The surface covered by this binder was a largely hydrophobic helical face, bordered by charged residues and followed by a lysine-rich loop, on an H-NS histone family protein from Pseudomonadota. The binder was a 71-residue miniprotein that met it with two helices and the loop between them. All structures and outcomes here were computed, with effects judged by comparing predicted complexes, and nothing was measured.

Target sequence: MKESLDQVIADSSISDLEALQKDIASAIEARKEKEVNDARIHVRELAASLGISLEELFAEPTKPNKKAVKKAEVKYRNPENHEQSWTGRGLKPKWLVAAIEAGATLESFAV

Starting binder: SNYSPEQRREIRALERELRAFTRMIESNADSIREVVRDYSNGDAYDEDVQELEDAFEEYIEIKARLLEAEN

In silico complex, binder last:
């Protein structure tokens, strides 16, 4: 089998070898795409088992069912750097975590 | 089939990361369902949606790396 493949390669023209190289590259990319797609299916199934529908969250941008989102109001701001702010939603930003570890209270940043 | 010791360490590390993400999703399932419902209604906050997208994309990436390492 390997000797047969070696013989095919040895008998092939340069043009035929370049075509084979392109086909191999395409097959590798298709395999990688399949692995990502399998991973997406796995994650969707896991979420579904917990009652979480990911369909709309990961909808293609061109589909009409992409939903609007809201901007939350800023609830906390660093008085020493007004660009450092936080809405109070989601994870605390690094500037705030550092300040709390240094002894500040969250309430001291309330706006 | 058989994996080298280095491949086995990589697979186990990826499996640990996946288990940690699974536990995080399970622990926050009620909150996640609420954000998804709010998103469906056009009521979700951008930060909440972005956090979920980022978390699930990271999970997908880690799962894809595990599938690649097992091949």

Each mutant was built on and compared with the parent sequence, meaning the best design up to that point.

The first mutant changed Glu51 to Gln, which was predicted to be neutral as far as binding the target went. On the binder's second helix, the glutamate had only grazed target Leu91, whereas the glutamine rested against it and hydrogen-bonded to its backbone. Binder Tyr39 meanwhile lost contact with target Leu57, possibly offsetting that. The change was not kept.

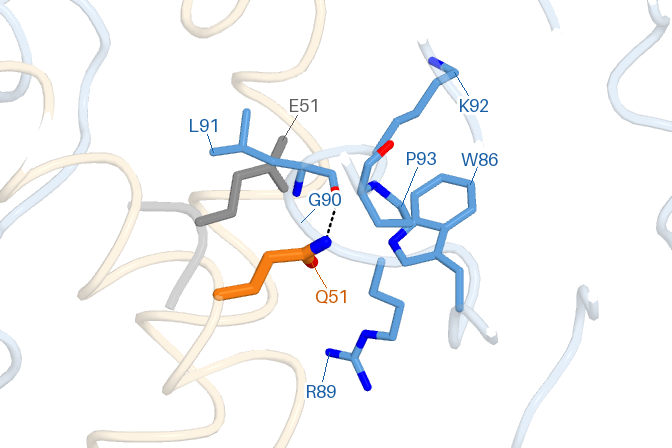
Glu51 to Gln near target Arg89, Leu91 and Lys92, with the old side chain gray, the new one orange and target residues blue. Only one of the repeated predictions is pictured each time, with dashes for its possible hydrogen bonds; the text goes by what most predictions agree on, which may be fewer bonds.

With Ala44 to Val and Ile60 to Gly in place, predicted binding fell steeply. Binder Ala44 had shared a backbone hydrogen bond with target Lys70, and binder Ile60 had covered target Ala39, Arg40 and Val43. The mutant could not be placed reliably on the target. Glycine removes packing surface and destabilizes helices, which made it a suspect, but neither change was tested alone.

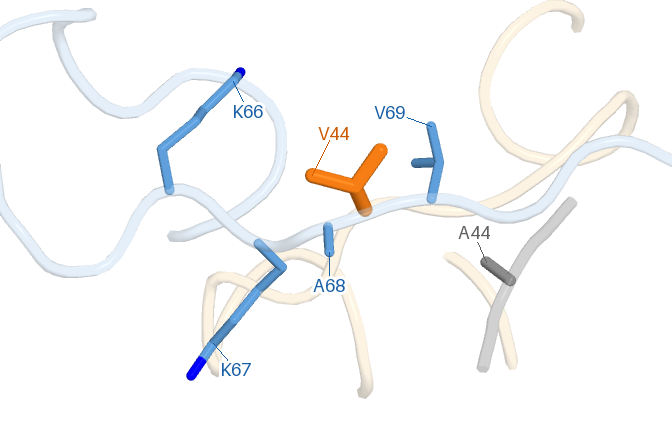
Ala44 to Val, overlaid on the parent's pose beside target Lys66 through Val69.

For binding to the target, Ala29 to Glu was computed to be inconsequential. On the first helix, the alanine had brushed target Ile52, while the glutamate lay against target Leu50. Binder Arg23 gained a salt bridge to target Glu101, but binder Arg33 stopped packing against target Gly51 and Ile52. The starting design remained the parent sequence.

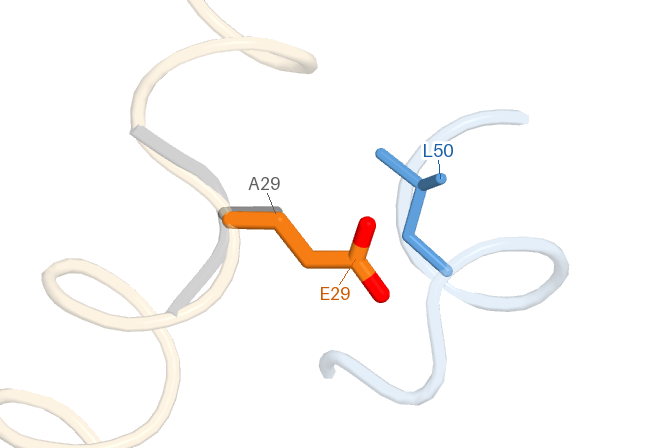
Ala29 to Glu beside target Leu50, with the old binder overlaid on the new pose.

The prediction for Ser40 to Arg together with Glu68 to Arg was a gain in binding. Binder position 40 traded a hydrogen bond to target Glu56 for packing against it. Binder Glu68 had sat near the like charge of target Glu35, whereas the arginine lay along target Lys32 and Glu35. Relieving repulsion and bringing positive charge toward acidic residues probably helped, though the credit could not be divided. Both changes entered the parent sequence.

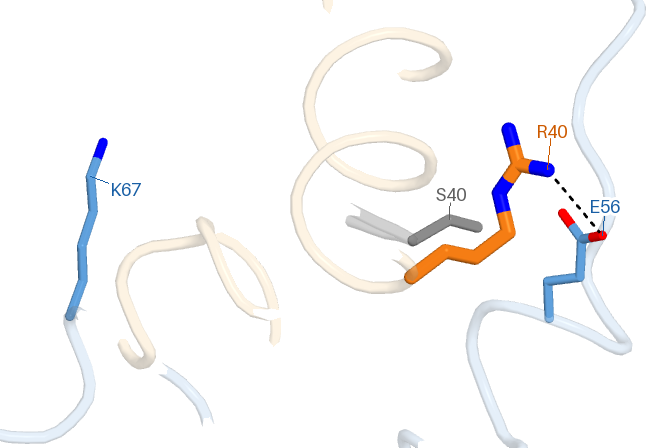
Ser40 to Arg with target Glu56 and Lys67.

As far as modelled binding went, Tyr39 to Arg was beneficial. Late in the first helix, the tyrosine had touched target Leu57 and Pro61 and hydrogen-bonded to the backbone of target Ala59. The arginine kept the proline contact and bonded to the target backbone at Glu56, Leu57 and Ala59. A guanidinium group can donate to several carbonyls at once, a plausible reason for the gain. This mutant became the parent sequence.

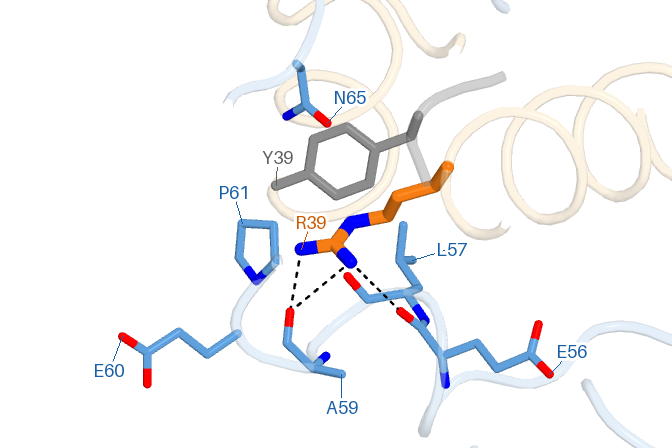
Tyr39 to Arg among target Glu56, Leu57, Ala59 and Pro61.

With Arg33 to Leu, Glu53 to Tyr and Phe56 to Trp in place, expected binding dropped sharply. Binder position 33 gave up its hydrogen bond to the backbone of target Leu50 and touched target Ile52 instead. Binder position 53 kept the same partners, target Leu57 and Phe58. The tryptophan still met target Val43, Ala47, Leu54 and Leu57 but lost Phe58. The missing bond or an oversized ring could have been responsible, and all three changes were dropped.

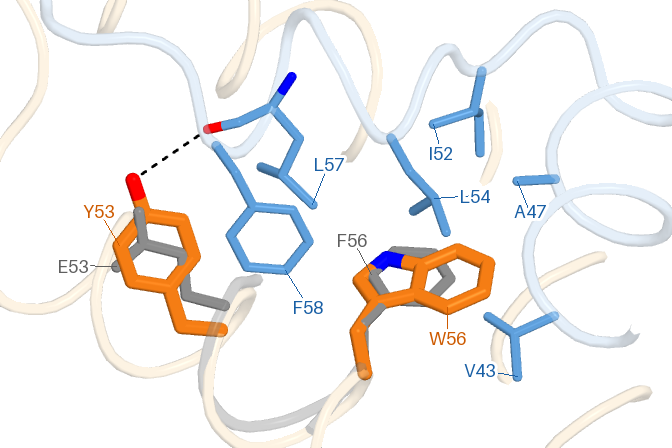
Phe56 to Trp and Glu53 to Tyr against target Val43, Leu54, Leu57 and Phe58.

For predicted binding, Val36 to Tyr with Ala44 to Ser was very harmful. The valine, on the first helix, had contacted target Glu56, and the tyrosine spread onto target Ile52 and Leu57 as well. In the binder's loop, the serine lost the backbone hydrogen bond that alanine had made to target Lys66. The whole binder shifted, perhaps to make room for the ring, and the mutant was set aside.

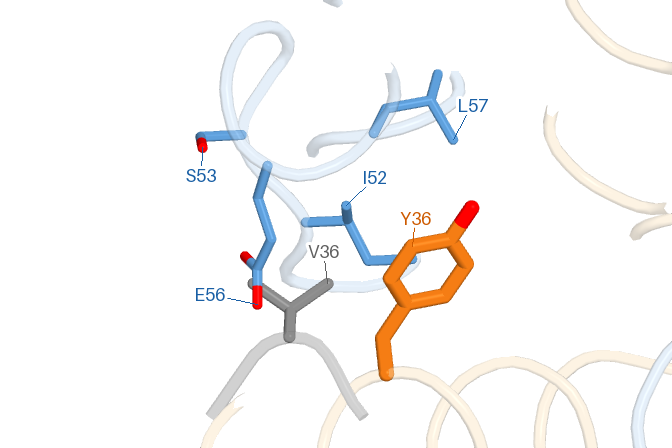
Val36 to Tyr beside target Ile52, Ser53, Glu56 and Leu57.

The computed verdict on Phe21 to Ile was essentially no change in binding. Either side chain, on the first helix, leaned on target Lys94, suggesting that the contact needed no aromatic ring. Nearby packing was reshuffled, with binder Ile25 reaching target Leu46 and binder Ile32 leaving target Ile52. The parent sequence stayed as it was.

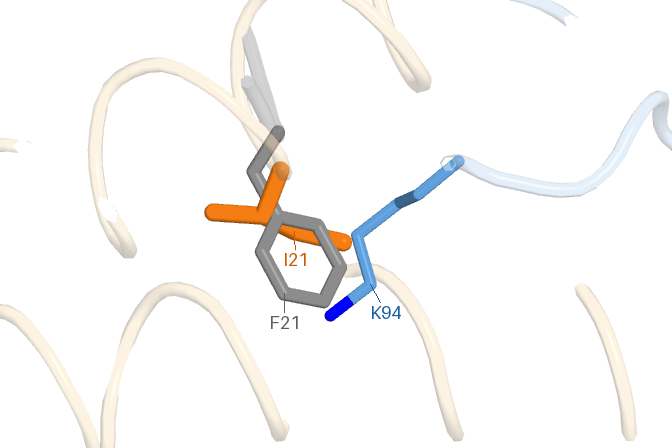
Phe21 to Ile next to target Lys94.

The next mutant combined Phe21 to Ile, Arg39 to Tyr and Leu67 to Ile, and was predicted to benefit binding. Binder Ile21 stayed on target Lys94. The restored tyrosine gave up the bonds to the backbone of target Glu56 and Leu57, but lay against target Leu57, Pro61 and Asn65, bonding to the last through its own backbone. Binder Ile67 added target Glu35 to the leucine's partners, Asp38 and Ala39. Since Ile21 alone had been neutral and tyrosine had earlier trailed arginine, Ile67 was a tempting explanation, but it was never isolated. All three were carried forward.

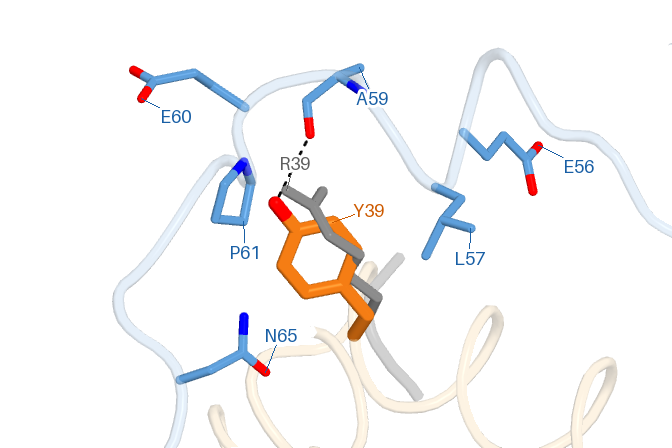
Arg39 to Tyr among target Leu57, Ala59, Pro61 and Asn65.

With Met24 to Glu, Val36 to Trp and Arg68 to Gln in place, modelled binding fell a long way. Binder position 24 lost its hold on target Lys94, and position 68 lost the salt bridge it had by then formed with target Glu35. Where the valine had touched target Leu57, the tryptophan also covered target Ile52, Ser53 and Glu56 and bonded to the backbone of Gly51. Once again a large ring at binder position 36 coincided with a shifted pose, and nothing was kept.

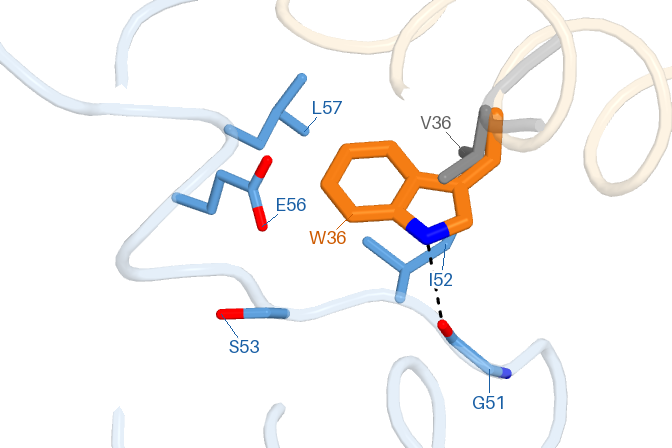
Val36 to Trp near target Gly51, Ile52, Glu56 and Leu57, with the old binder overlaid on the new pose.

For binding to the target, Phe56 to Ser with Arg68 to Tyr was predicted to be harmful. The phenylalanine had nestled among target Val43, Ile52, Leu54 and Leu57, a hydrophobic patch that the small, polar serine hardly reached. The tyrosine still touched target Glu35 but could not replace arginine's salt bridge. Either loss could have mattered, and the parent sequence stood.

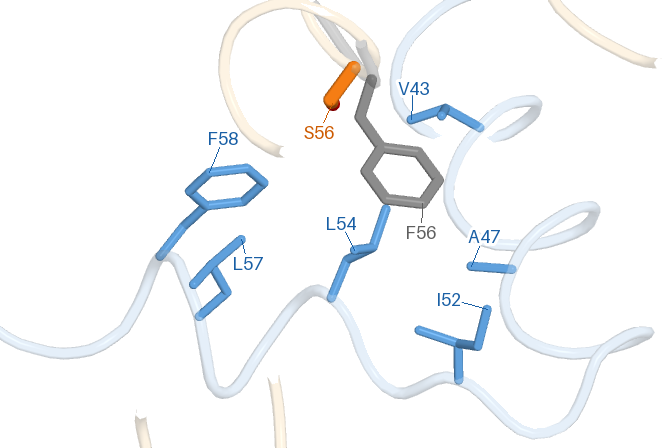
Phe56 to Ser facing target Val43, Ile52, Leu54 and Leu57.

The prediction for Asn28 to Tyr with Ile60 to Leu was a large loss of binding. Binder Asn28 had lain against target Leu91 and Lys92, hydrogen-bonding to the latter's backbone, while binder Ile60 had sat on target Arg40 and Val43. No trustworthy complex emerged for this discarded mutant, so there were no new contacts to explain the result.

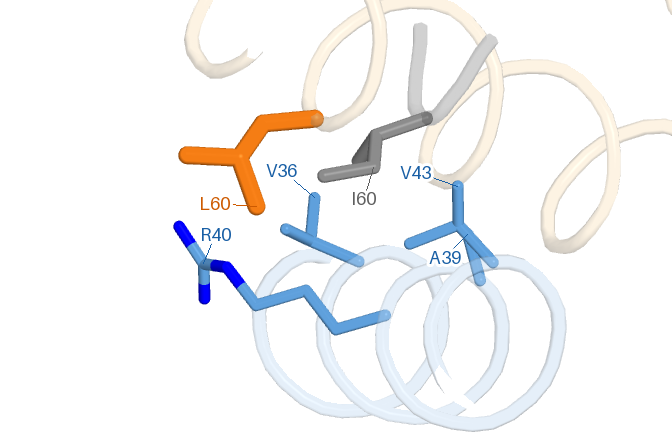
Ile60 to Leu, overlaid on the parent's pose near target Val36, Ala39, Arg40 and Val43.

As far as computed binding went, Ala29 to Ile, Gly42 to Tyr and Lys63 to Phe were together severely detrimental. In the parent sequence, the alanine had met target Leu50, the glycine had skimmed the target loop from Lys63 to Lys66, and the binder's own Lys63 had rested on target Ala39 and His42. Added bulk or lost loop flexibility may have spoiled the fit, but the mutant's placement was too uncertain to tell. It was not retained.

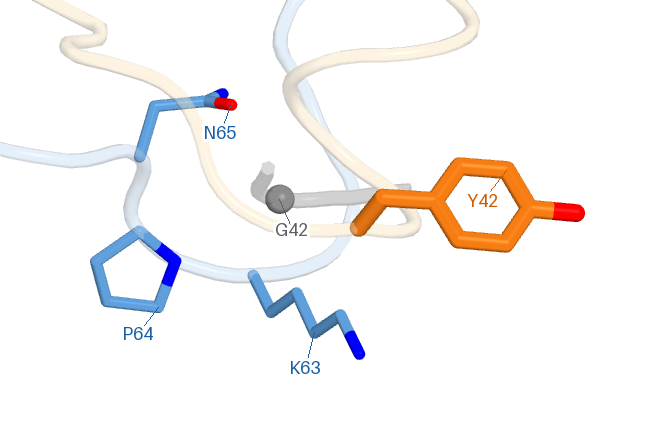
Gly42 to Tyr, overlaid on the parent's pose beside target Lys63, Pro64 and Asn65.

With Asp43 to Phe in place, predicted binding stayed level. This binder loop residue had bonded through its backbone to target Asn65 and Lys66, and the phenylalanine kept the Asn65 bond. Reliance on the main chain probably explained why so different a side chain was tolerated. The aspartate stayed in the parent sequence.

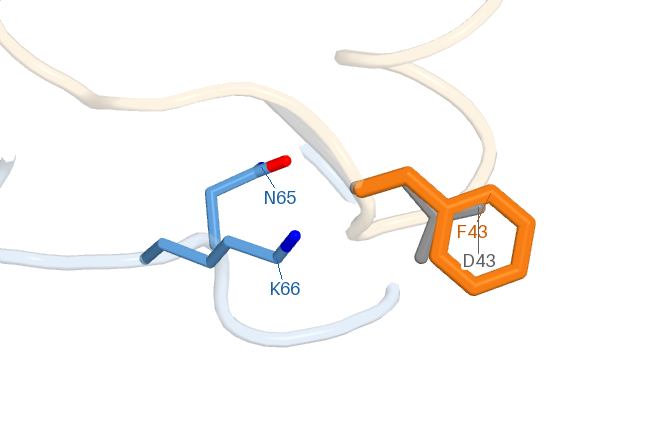
Asp43 to Phe with target Asn65 and Lys66.

For modelled binding, the combination of Ile21 to Tyr, Thr22 to Trp and Glu53 to Tyr was harmful. Binder position 21 remained on target Lys94, position 22 extended from target Leu46 to Leu50, and position 53 added a hydrogen bond to the backbone of target Leu57. However, binder Ile25 came off target Leu46 and binder Phe56 came off target Val43. The new rings may have won their contacts at the expense of existing packing, and none was kept.

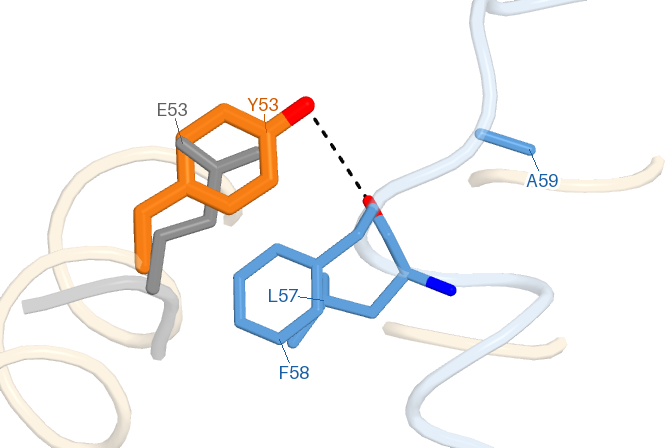
Glu53 to Tyr beside target Leu57, Phe58 and Ala59.

The binding prediction for Tyr39 to Ser was no real change. The serine hydrogen-bonded to target Asn65 but gave up the ring's packing against target Leu57 and Pro61. The contacts did not explain why that cost so little, though the ring appeared dispensable in this background. The parent sequence kept its tyrosine.

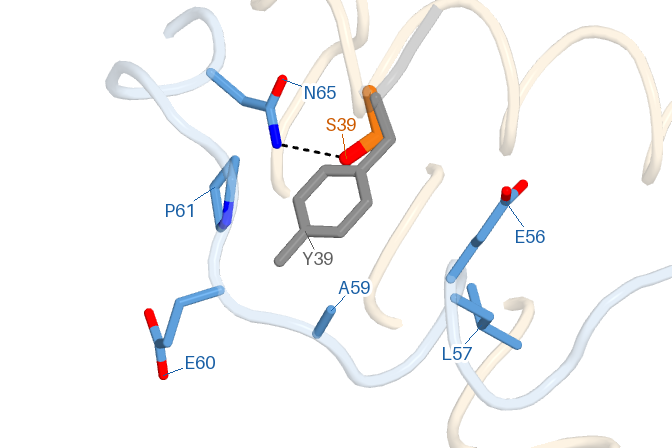
Tyr39 to Ser among target Leu57, Ala59, Pro61 and Asn65.

As far as binding the target went, Ile25 to Val with Lys63 to Gly was predicted to be detrimental. The shorter valine no longer reached target Leu46, and the glycine left target His42 and scarcely met target Ala39. Both binder helices thus lost packing, and glycine may also have weakened the second. Neither change was adopted.

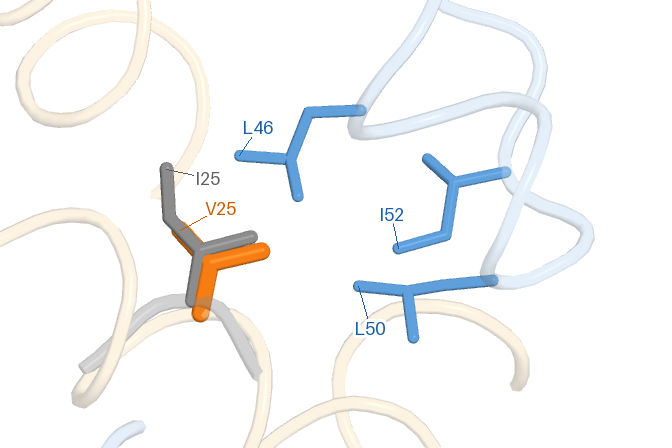
Ile25 to Val near target Leu46, Leu50 and Ile52.

The best design overall carried Phe21 to Ile, Ser40 to Arg, Leu67 to Ile and Glu68 to Arg, with position 39 back at its original tyrosine. It was predicted to bind far better than the start, and its interface was modelled with confidence.

Final binder: SNYSPEQRREIRALERELRAITRMIESNADSIREVVRDYRNGDAYDEDVQELEDAFEEYIEIKARLIRAEN

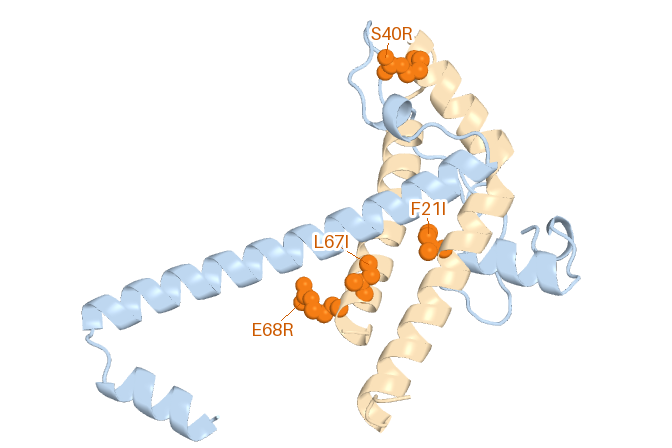
The whole final complex, with the target pale blue, the binder pale orange and side chains that differ from the start as orange spheres.

Taken together, the predictions favored a binder that covered the target's hydrophobic helical face with closely fitting side chains: Phe56 against target Val43, Ile52, Leu54 and Leu57, Ile60 against target Arg40 and Val43, and Ile25 against target Leu46. Around that core they favored arginine at binder positions 40 and 68, facing target Glu56 and Glu35, with binder Lys63 and Ile67 lying along the target helix. The best design also held target backbone through the polar side chains of binder Asn28 and Arg33, and met the lysine-rich loop largely through its own main chain. Binder positions 21, 43 and 51 tolerated the single changes tried, while at position 39 arginine beat tyrosine in one background and serine matched it in another.

The predictions disfavored mutants that put glycine at binder position 60 or 63, shrank or enlarged Phe56, replaced Arg68, or introduced large rings at positions 22, 28, 36 or 42. Those warnings all came from combined changes, so they applied more firmly to the combinations than to any one residue.